# Editing a minibinder against a bacterial UspA domain

An arginine marked one end of the site on this target, a bacterial UspA domain-containing protein. It closed an exposed strand, beside a largely hydrophobic surface running toward a helix. The binder was a 68-residue minibinder. All structures and binding changes here came from a computational model that assessed predicted interfaces, and none was measured.

Target sequence: MGKIKKILATTDLSNLSEVGVRYALKMAKELGAEVLAYHVVDFAEIQQYSKELRPGTTALRSFPPPADIMERFQIALAQFLGDRFGDLLPFVTVREKVEIGRPAESIVEQARKDGSDLIVISTHGRTGLSHAFVGSVTEKVVRTAPCPVLSVRPGPDQKEAARAAGLA

Starting binder: MSLEIEEKFERPENGGRMILRIKIKNKDTGDVLFDFYVPPEQIKKFTPESKKELKDLIKKIIELSKER

The two are predicted to dock like this:
């Protein structure tokens, strides 16, 4: 077991991604591992946003985005972590990183570069879909990941635990 | 809550690489809470002992989370 030293915990900064990050931190505390909290900003969305605000510019076409945009997302990641995980952050070495890119490809490449031992992704079923559903980012990451992937589903099971105790 | 752990080698579609999927399920509802995916090249590095240790760790973390 002592082979997991570096955990890559992915988040899209949504409340739904909180559960995956929480479990990554809990595992890291138990294993003495460090966590890289990792957010990927969709490059196409940044390009489209830039075109809408500054018509006629190609500022983001072939180069990194302006530093103020990256600083904004870095602050958002820090706030996401600080607002939610105060019970865990003091006990785990956590690094934070934001990157512009395609989520699945960026996650796999980051894990490869950093030598990650485990990738943690939050996954939830989509409303209106039957059966268990694996999100498209998770499915793409699993196909090419250089290390194991833990997919975490927030869910009715925590609510069901309370009901099951009453139903016997 | 009652939990069940299931291991299965799966191929994503016709063809593709075999991936070990470890499911942690609510035994009463059948819902999958966690999926742990191990790529083929990582399976070669797993001893039976280290694989058991990982499963035991996941069970422990789930139990600790419920006690909050």
């Amino acid at each position: 077991m002592g082979k997991i030293k570096k955990i890559l915990a992915t988040t899209d900064l949504s409340n739904l991604s909180e559960v995956g990050v929480r479990y990554a931190l809990k595992m890291a505390k138990e294993l003495g591992a460090e966590v890289l909290a990792y957010h990927v900003v969709d490059f196409a969305e940044i390009q489209q946003y830039s075109k809408e605000l500054r018509p006629g510019t190609t500022a983001l076409r072939s180069f990194p985005p302006p530093a103020d945009i990256m600083e904004r997302f870095q602050i958002a990641l820090a706030q996401f972590l600080g607002d939610r995980f105060g019970d865990l952050l003091p006990f785990v070495t956590v690094r934070e990183k934001v990157e512009i890119g395609r989520p699945a490809e960026s996650i796999v490449e980051q894990a490869r570069k950093d030598g990650s031992d485990l990738i943690v992704i939050s996954t939830h079923g989509r409303t209106g879909l039957s059966h268990a559903f694996v999100g498209s980012v998770t499915e793409k990451v699993v196909r090419t990941a250089p290390c194991p992937v833990l997919s975490v589903r927030p869910g009715p099971d925590q609510k069901e635990a309370a009901r099951a105790a009453g139903l016997a | 809550m009652s939990l069940e752990i299931e291991e299965k080698f799966e191929r994503p579609e016709n063809g593709g690489r075999m991936i070990l999927r470890i499911k942690i399920k609510n035994k009463d509802t059948g819902d999958v809470l966690f999926d742990f995916y191990v790529p083929p090249e990582q399976i070669k590095k797993f001893t039976p002992e280290s694989k058991k240790e990982l499963k035991d760790l996941i069970k422990k973390i789930i139990e600790l989370s419920k006690e909050r």

The binder's third strand, Leu33 to Tyr37, paired through its backbone with the target's Val149, Ser151 and that arginine, Arg153. The binder's helix lay across the target's Tyr23, Lys26, Met27, Glu30 and Leu31. In each step a script edited the baseline, meaning the best design so far. Edited residues always belong to the binder.

## Step 1: Ser50 to Thr, Leu57 to Tyr

Swapping in Thr50 and Tyr57 left a weaker predicted binder. Both sat in the helix. Thr50 leaned more fully against the target's Met1 than serine had. Tyr57 kept leucine's contacts with the target's Met27, Glu30 and Leu31 and added a hydrogen bond to the Met27 backbone. These added contacts did not explain the loss.

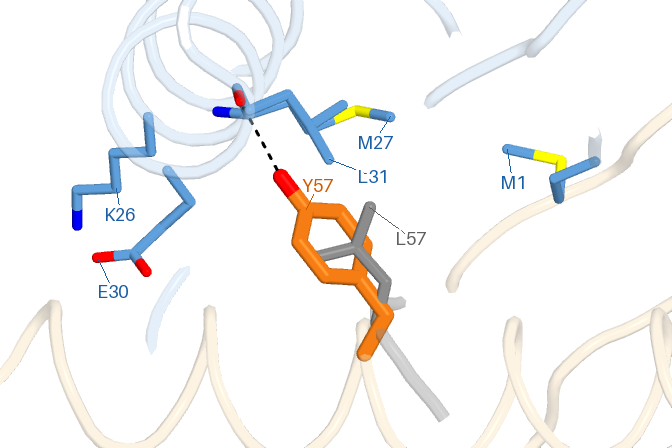
Leu57 to Tyr near the target's Met27, Glu30 and Leu31, with the old side chain gray, the new one orange and target residues blue. Throughout, dashed lines are the polar contacts of just the one model drawn; the text goes by what most predictions agree on, which may be fewer bonds.

## Step 2: Phe34 to Ile, Tyr37 to His

With Ile34 and His37 in the pairing strand, predicted binding fell. Ile34 met the target's Tyr23, Leu150 and Val152, as phenylalanine had. His37 kept the backbone bond to the target's Val149 but lost side-chain contact with it. The smaller, more polar ring may have covered this hydrophobic patch less well, though either edit could have been responsible.

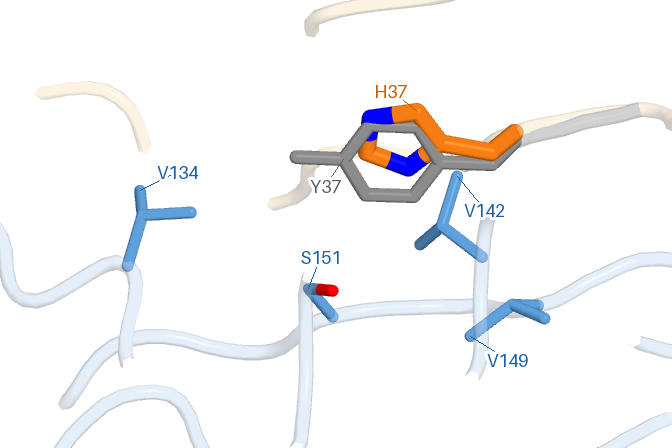
Tyr37 to His beside the target's Val142 and Val149.

## Step 3: Phe36 to Met, Leu54 to Gln

Against the baseline, the variant with Met36 and Gln54 was predicted to bind more weakly. Phe36 had nestled among the target's Leu118, Pro148 and Leu150, whereas methionine only grazed that area. In the helix, Gln54 largely gave up leucine's contact with the target's Met1. Thinner hydrophobic contact at both places was a plausible cause.

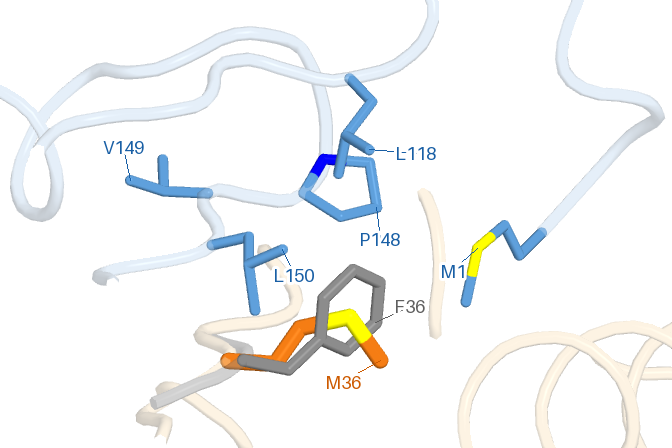
Phe36 to Met among the target's Leu118, Pro148 and Leu150.

## Step 4: Pro39 to Gly, Leu57 to Phe

Introducing Gly39 and Phe57 gave a predicted binder about as good as the baseline, which stayed. Glycine surrendered the loop proline's contacts with the target's Cys147 and Pro148. Phe57 still met the target's Met27 but traded Glu30 and Leu31 for Met1 and Ile4. Gains and losses may have cancelled.

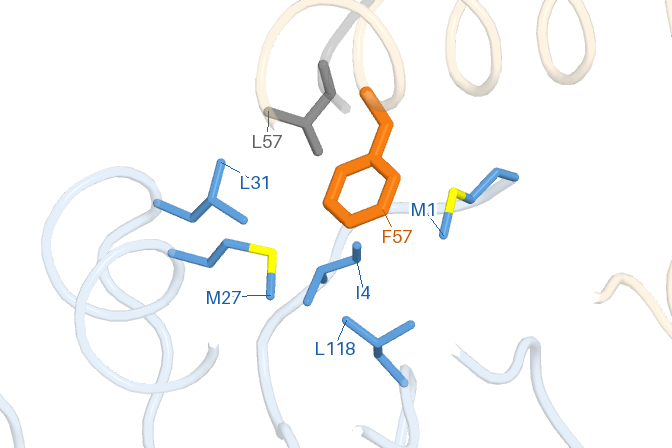
Leu57 to Phe near the target's Met1, Ile4 and Met27, with the old binder laid onto the new pose.

## Step 5: Met1 to Asn, Pro48 to Glu

With Asn1 and Glu48 in place, predicted binding rose, and both edits entered the baseline. The binder's Met1 had touched the target's Asp157, while Asn1 had no lasting partner. Position 48, in the helix, made no steady target contact before or after. The binder shifted on the target, but the contacts offered no reason for the gain.

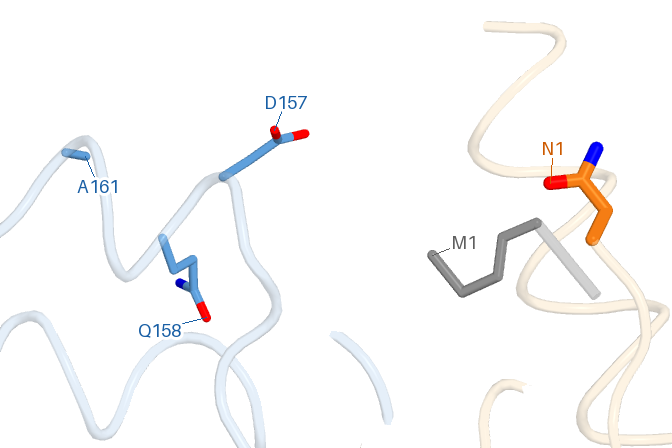
The binder's Met1 to Asn near the target's Asp157, Gln158 and Ala161.

## Step 6: Leu33 to His, Glu53 to Ile

The His33 and Ile53 variant bound more weakly than the new baseline in the model. His33 preserved the strand's backbone bond to the target's Arg153. In the helix, Glu53 had hydrogen-bonded to the backbone of the target's Met1, which an isoleucine side chain cannot do. Losing that bond, along with binder Leu54's contact with the same methionine, may have contributed.

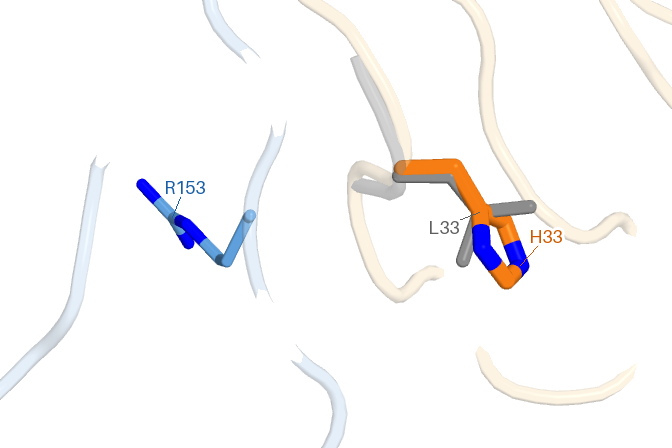
Leu33 to His next to the target's Arg153.

## Step 7: Asp35 to Ala, Leu57 to Phe

Swapping in Ala35 and Phe57 produced a weaker predicted binder. Alanine kept the backbone bond to the target's Ser151 but could not form aspartate's salt bridge with Arg153. Phe57 again reached toward the target's Met1 and Ile4, and the binder moved. Phe57 had been tolerated alongside Gly39, which cast some suspicion on Ala35, although the baseline had since changed.

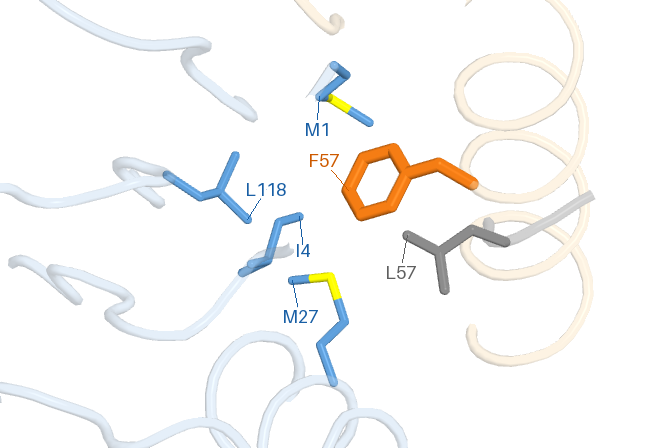
Leu57 to Phe beside the target's Met1, Ile4 and Met27, with the old binder superimposed on the new pose.

## Step 8: Glu13 to Arg, Leu33 to Lys

With Arg13 and Lys33, computed binding dropped. The loop edit removed a like-charge pairing with the target's Glu139, but arginine only brushed that residue. Lys33 kept its backbone bond and laid its side chain against the target's Arg153, possibly an unfavorable meeting of positive charges. The binder's Glu53 also lost its bond to the target's Met1.

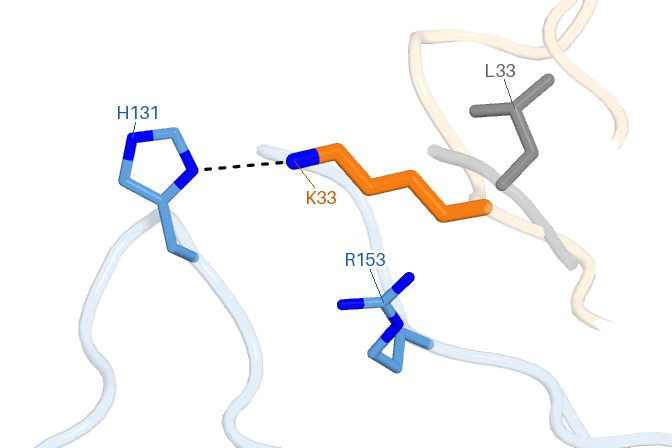
Leu33 to Lys near the target's His131 and Arg153.

## Step 9: Glu13 to Leu, Phe34 to His

Compared with the baseline, the Leu13 and His34 variant had lower predicted affinity. Leu13 removed the charge near the target's Glu139 while making little contact. His34 gained a hydrogen bond to the target's Arg153 backbone and stayed against Tyr23 and Val152, but left Leu150. A polar ring may have been a poor match for this greasy surface.

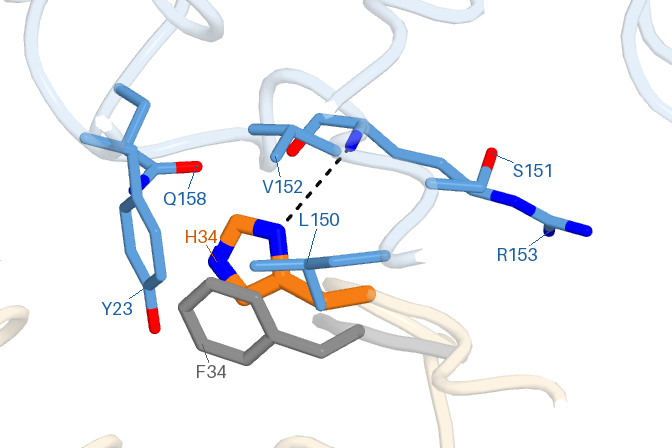
Phe34 to His among the target's Tyr23, Leu150, Val152 and Arg153.

## Step 10: Arg17 to Lys, Tyr37 to Phe

Putting in Lys17 and Phe37 left the binder weaker in the prediction. Neither residue at loop position 17 held a steady target contact here. Phe37 kept the backbone bond, but its ring met the target's Val134 and Val142 instead of Val142 and Val149. Like histidine, it lost side-chain contact with Val149, suggesting that tyrosine sat better there.

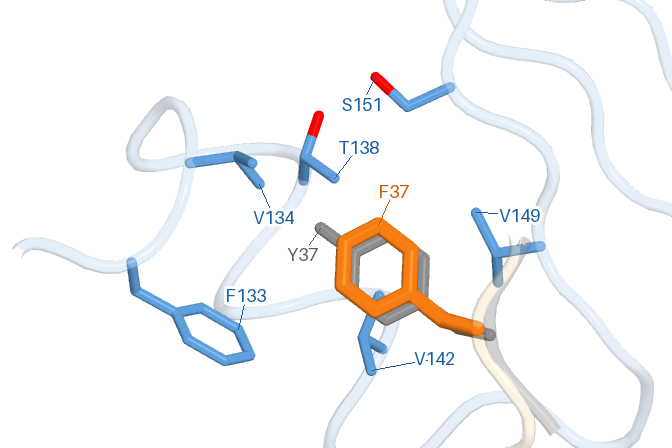
Tyr37 to Phe near the target's Val134, Val142 and Val149.

## Step 11: Glu7 to Asp, Phe34 to Met

With Asp7 and Met34 in place, predicted binding rose, and both were carried forward. Position 7, in the first strand, stayed clear of the target. Met34 retained the contacts with the target's Tyr23, Leu150 and Val152, and the binder's Phe36 regained a contact with the target's Leu118 lost in step 5. Flexible, unbranched methionine may have let the strand settle better, but its effect was not isolated.

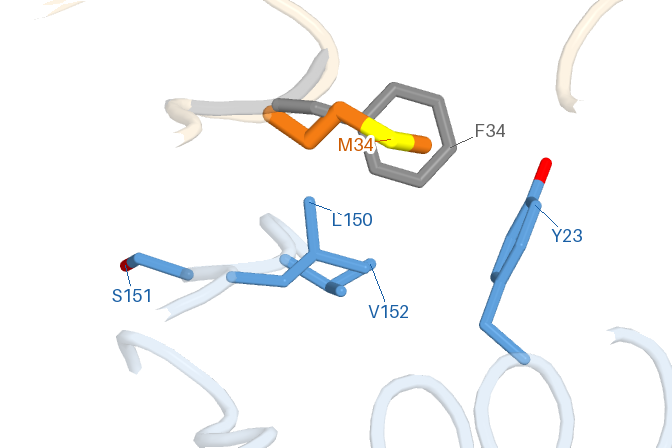
Phe34 to Met against the target's Tyr23, Leu150 and Val152.

## Step 12: Pro12 to Ile, Glu13 to Lys

The variant with Ile12 and Lys13 was modelled as binding about the same as the baseline and was not kept. Ile12 added the target's Glu139 to proline's contact with Arg143. Lys13 ended the like-charge pairing with Glu139 but only skimmed the surface. Relieving that apparent repulsion again came with no predicted gain.

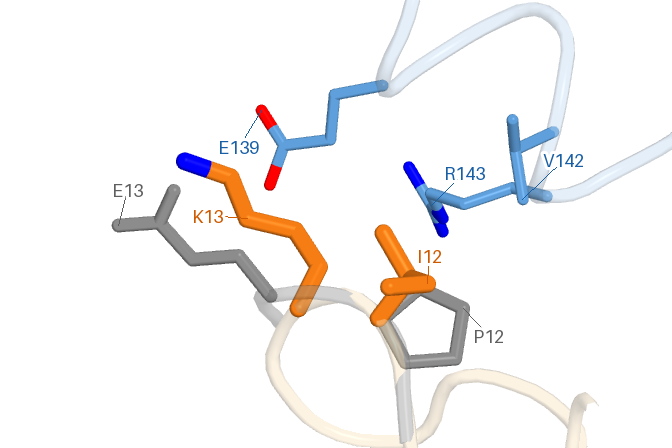
Pro12 to Ile and Glu13 to Lys near the target's Glu139 and Arg143.

## Step 13: Asn1 to Met, Glu10 to Ile

Swapping in Met1 and Ile10 gave a stronger predicted binder, which became the baseline. Neither position steadily touched the target, before or after. The binder's Arg17, however, gained contact with the target's Thr144 and a hydrogen bond to the Ala145 backbone. Isoleucine favors strands and might have steadied the first strand and the loop after it, but the edited residues' contacts explained nothing directly.

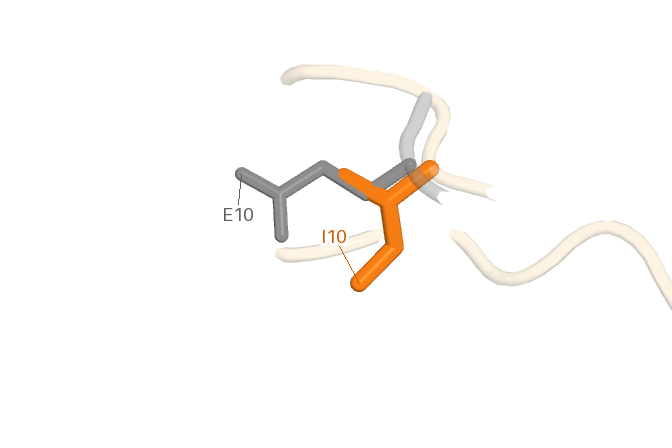
Glu10 to Ile, with no target residue near enough to be drawn.

## Step 14: Asp35 to Asn, Phe36 to Leu

With Asn35 and Leu36, predicted binding stayed about level, and the baseline was retained. Asn35 kept the backbone bond to the target's Ser151 without the salt bridge to Arg153. Leu36 held the target's Pro148 and Leu150 but fell short of Leu118. Neither lost contact appeared essential in this combination.

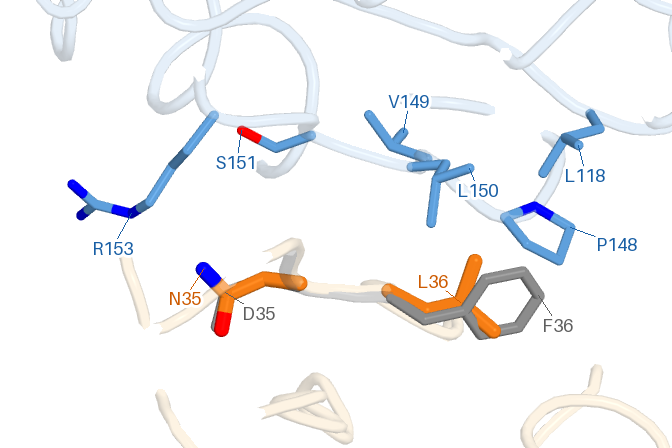
Asp35 to Asn and Phe36 to Leu along the target's Pro148, Leu150, Ser151 and Arg153.

## Step 15: Phe36 to Leu, Ile61 to Glu

Against the baseline, the Leu36 and Glu61 variant was predicted to bind far more weakly. Leu36 now met only the target's Leu150. In the helix, Ile61 had rested on the target's Tyr23, Lys26 and Met27; glutamate lost Met27 and brought a negative charge close to Glu30. Because Leu36 had just been tolerated, a charge on this hydrophobic face was the likelier cause.

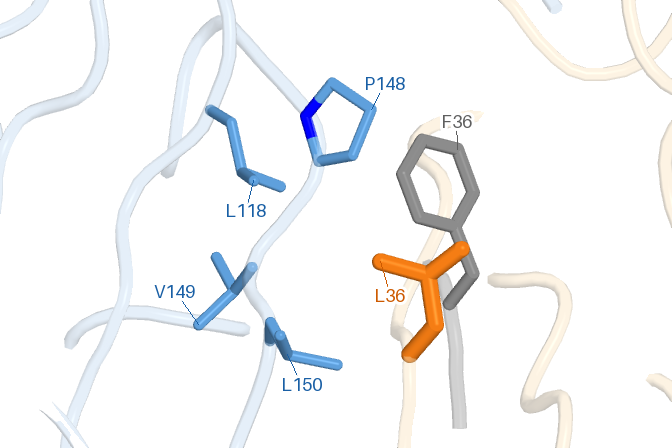
Phe36 to Leu near the target's Leu118, Pro148 and Leu150.

## Step 16: Ile19 to Glu, Pro39 to Leu

Introducing Glu19 and Leu39 left a much weaker predicted binder. Ile19, in the second strand, had covered the target's Val142, which glutamate hardly reached. Leu39 lost proline's fit against the target's Cys147 and Pro148, and the binder's Arg17 let go of the target's Thr144 and Ala145. Since Gly39 had shed the same proline contacts without a net loss, the new charge or leucine's bulk probably mattered more.

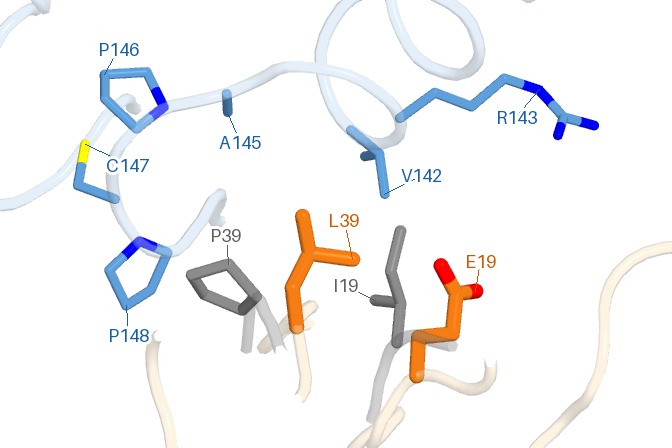
Ile19 to Glu and Pro39 to Leu around the target's Val142, Cys147 and Pro148.

## Step 17: Leu33 to Lys, Asp35 to Val

With Lys33 and Val35 in the pairing strand, modelled binding fell. The backbone bonds to the target's Arg153 and Ser151 survived, but the salt bridge went. Asn35 had coped without that bridge, so the cost may have come from a nonpolar residue at 35, a positive charge near the target's arginine, or both.

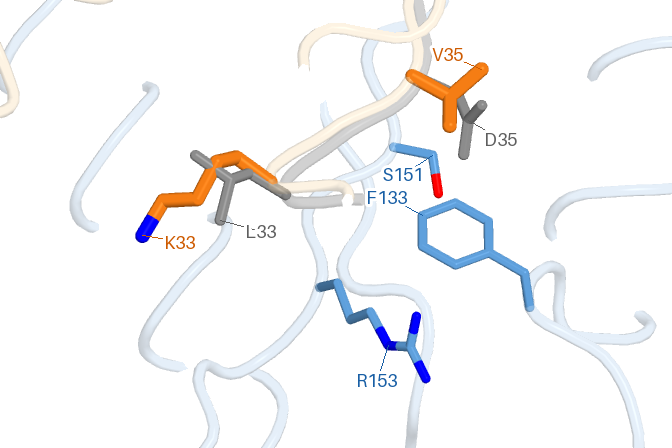
Leu33 to Lys and Asp35 to Val beside the target's Phe133, Ser151 and Arg153.

## Step 18: Phe36 to Leu, Ser50 to Gln

The variant with Leu36 and Gln50 was predicted to bind less tightly than the baseline. Leu36 made the same contacts as in step 14. Ser50 had sat against the target's Met1 and hydrogen-bonded to its backbone, whereas the longer glutamine lost the bond and most of the contact. That made Gln50 the more probable source of the decline.

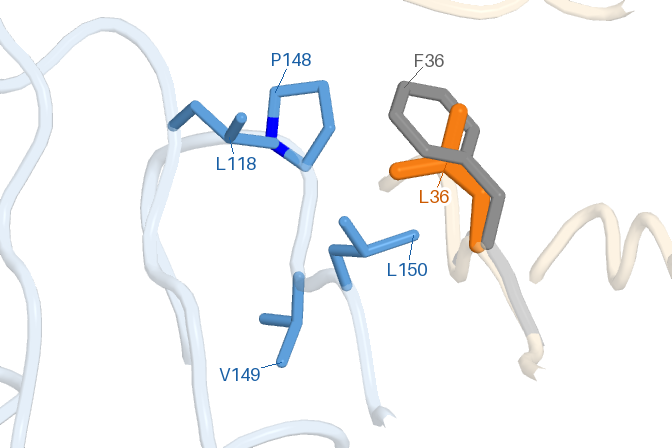
Phe36 to Leu facing the target's Leu118, Pro148, Val149 and Leu150.

## Step 19: Val32 to Asp, Ile62 to Met

Swapping in Asp32 and Met62 left predicted binding about equal, and neither was kept. Asp32, in the loop before the pairing strand, touched the target's Arg153 as valine had, without forming a salt bridge. Met62, in the helix, took over isoleucine's contact with the target's Tyr23. The similar contacts matched the level outcome.

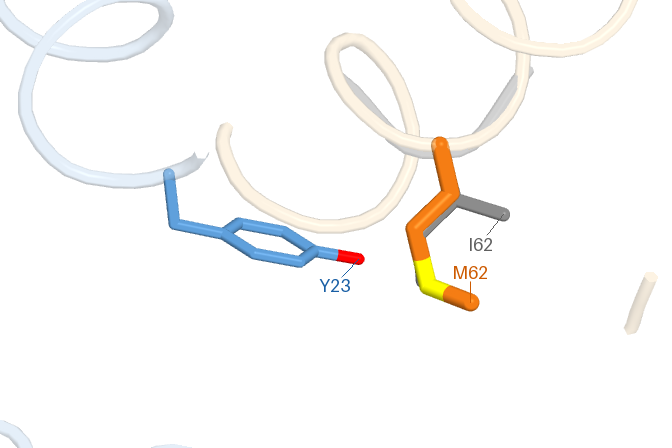
Ile62 to Met beside the target's Tyr23.

## The resulting design

The best design was the baseline from step 13, carrying Asp7, Ile10, Met34 and Glu48, with Met1 restored. Its modelled interface was confident, and it was predicted to bind far better than the start. Of the changed residues, only Met34 steadily touched the target.

Final binder: MSLEIEDKFIRPENGGRMILRIKIKNKDTGDVLMDFYVPPEQIKKFTEESKKELKDLIKKIIELSKER

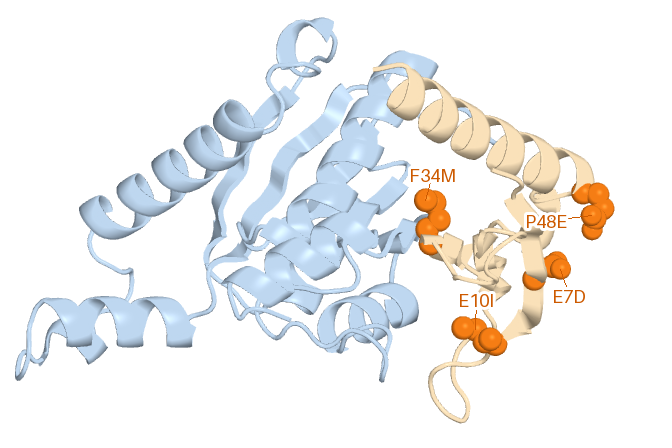
The whole final complex, with the target pale blue, the binder pale orange and side chains that differ from the start as orange spheres.

## What the predictions favored

Edits came in pairs, so preferences at single positions remained inferences. The predictions favored a binder strand paired with the target's Val149, Ser151 and Arg153. Along it, they favored Met34 against the target's Tyr23 and Leu150, phenylalanine or sometimes leucine at 36 against Pro148 and Leu150, and Tyr37 over Val142 and Val149. Position 35 appeared to suit a small polar residue, aspartate or asparagine, and the salt bridge seemed dispensable.

Around the strand, they favored hydrophobic Ile19 on the target's Val142 and compact Pro39 by Pro148. In the helix, they favored Leu57 and Ile61 against the target's helix, with Ser50 and Glu53 hydrogen-bonding to the target's Met1 backbone.

The largest predicted losses came in variants that put glutamate at binder position 19 or 61, making charge on those hydrophobic contacts the main thing to avoid. Variants with lysine or histidine at 33, isoleucine or histidine at 34, alanine or valine at 35, a replaced Tyr37, or a larger residue at 50 also had weaker predicted binding.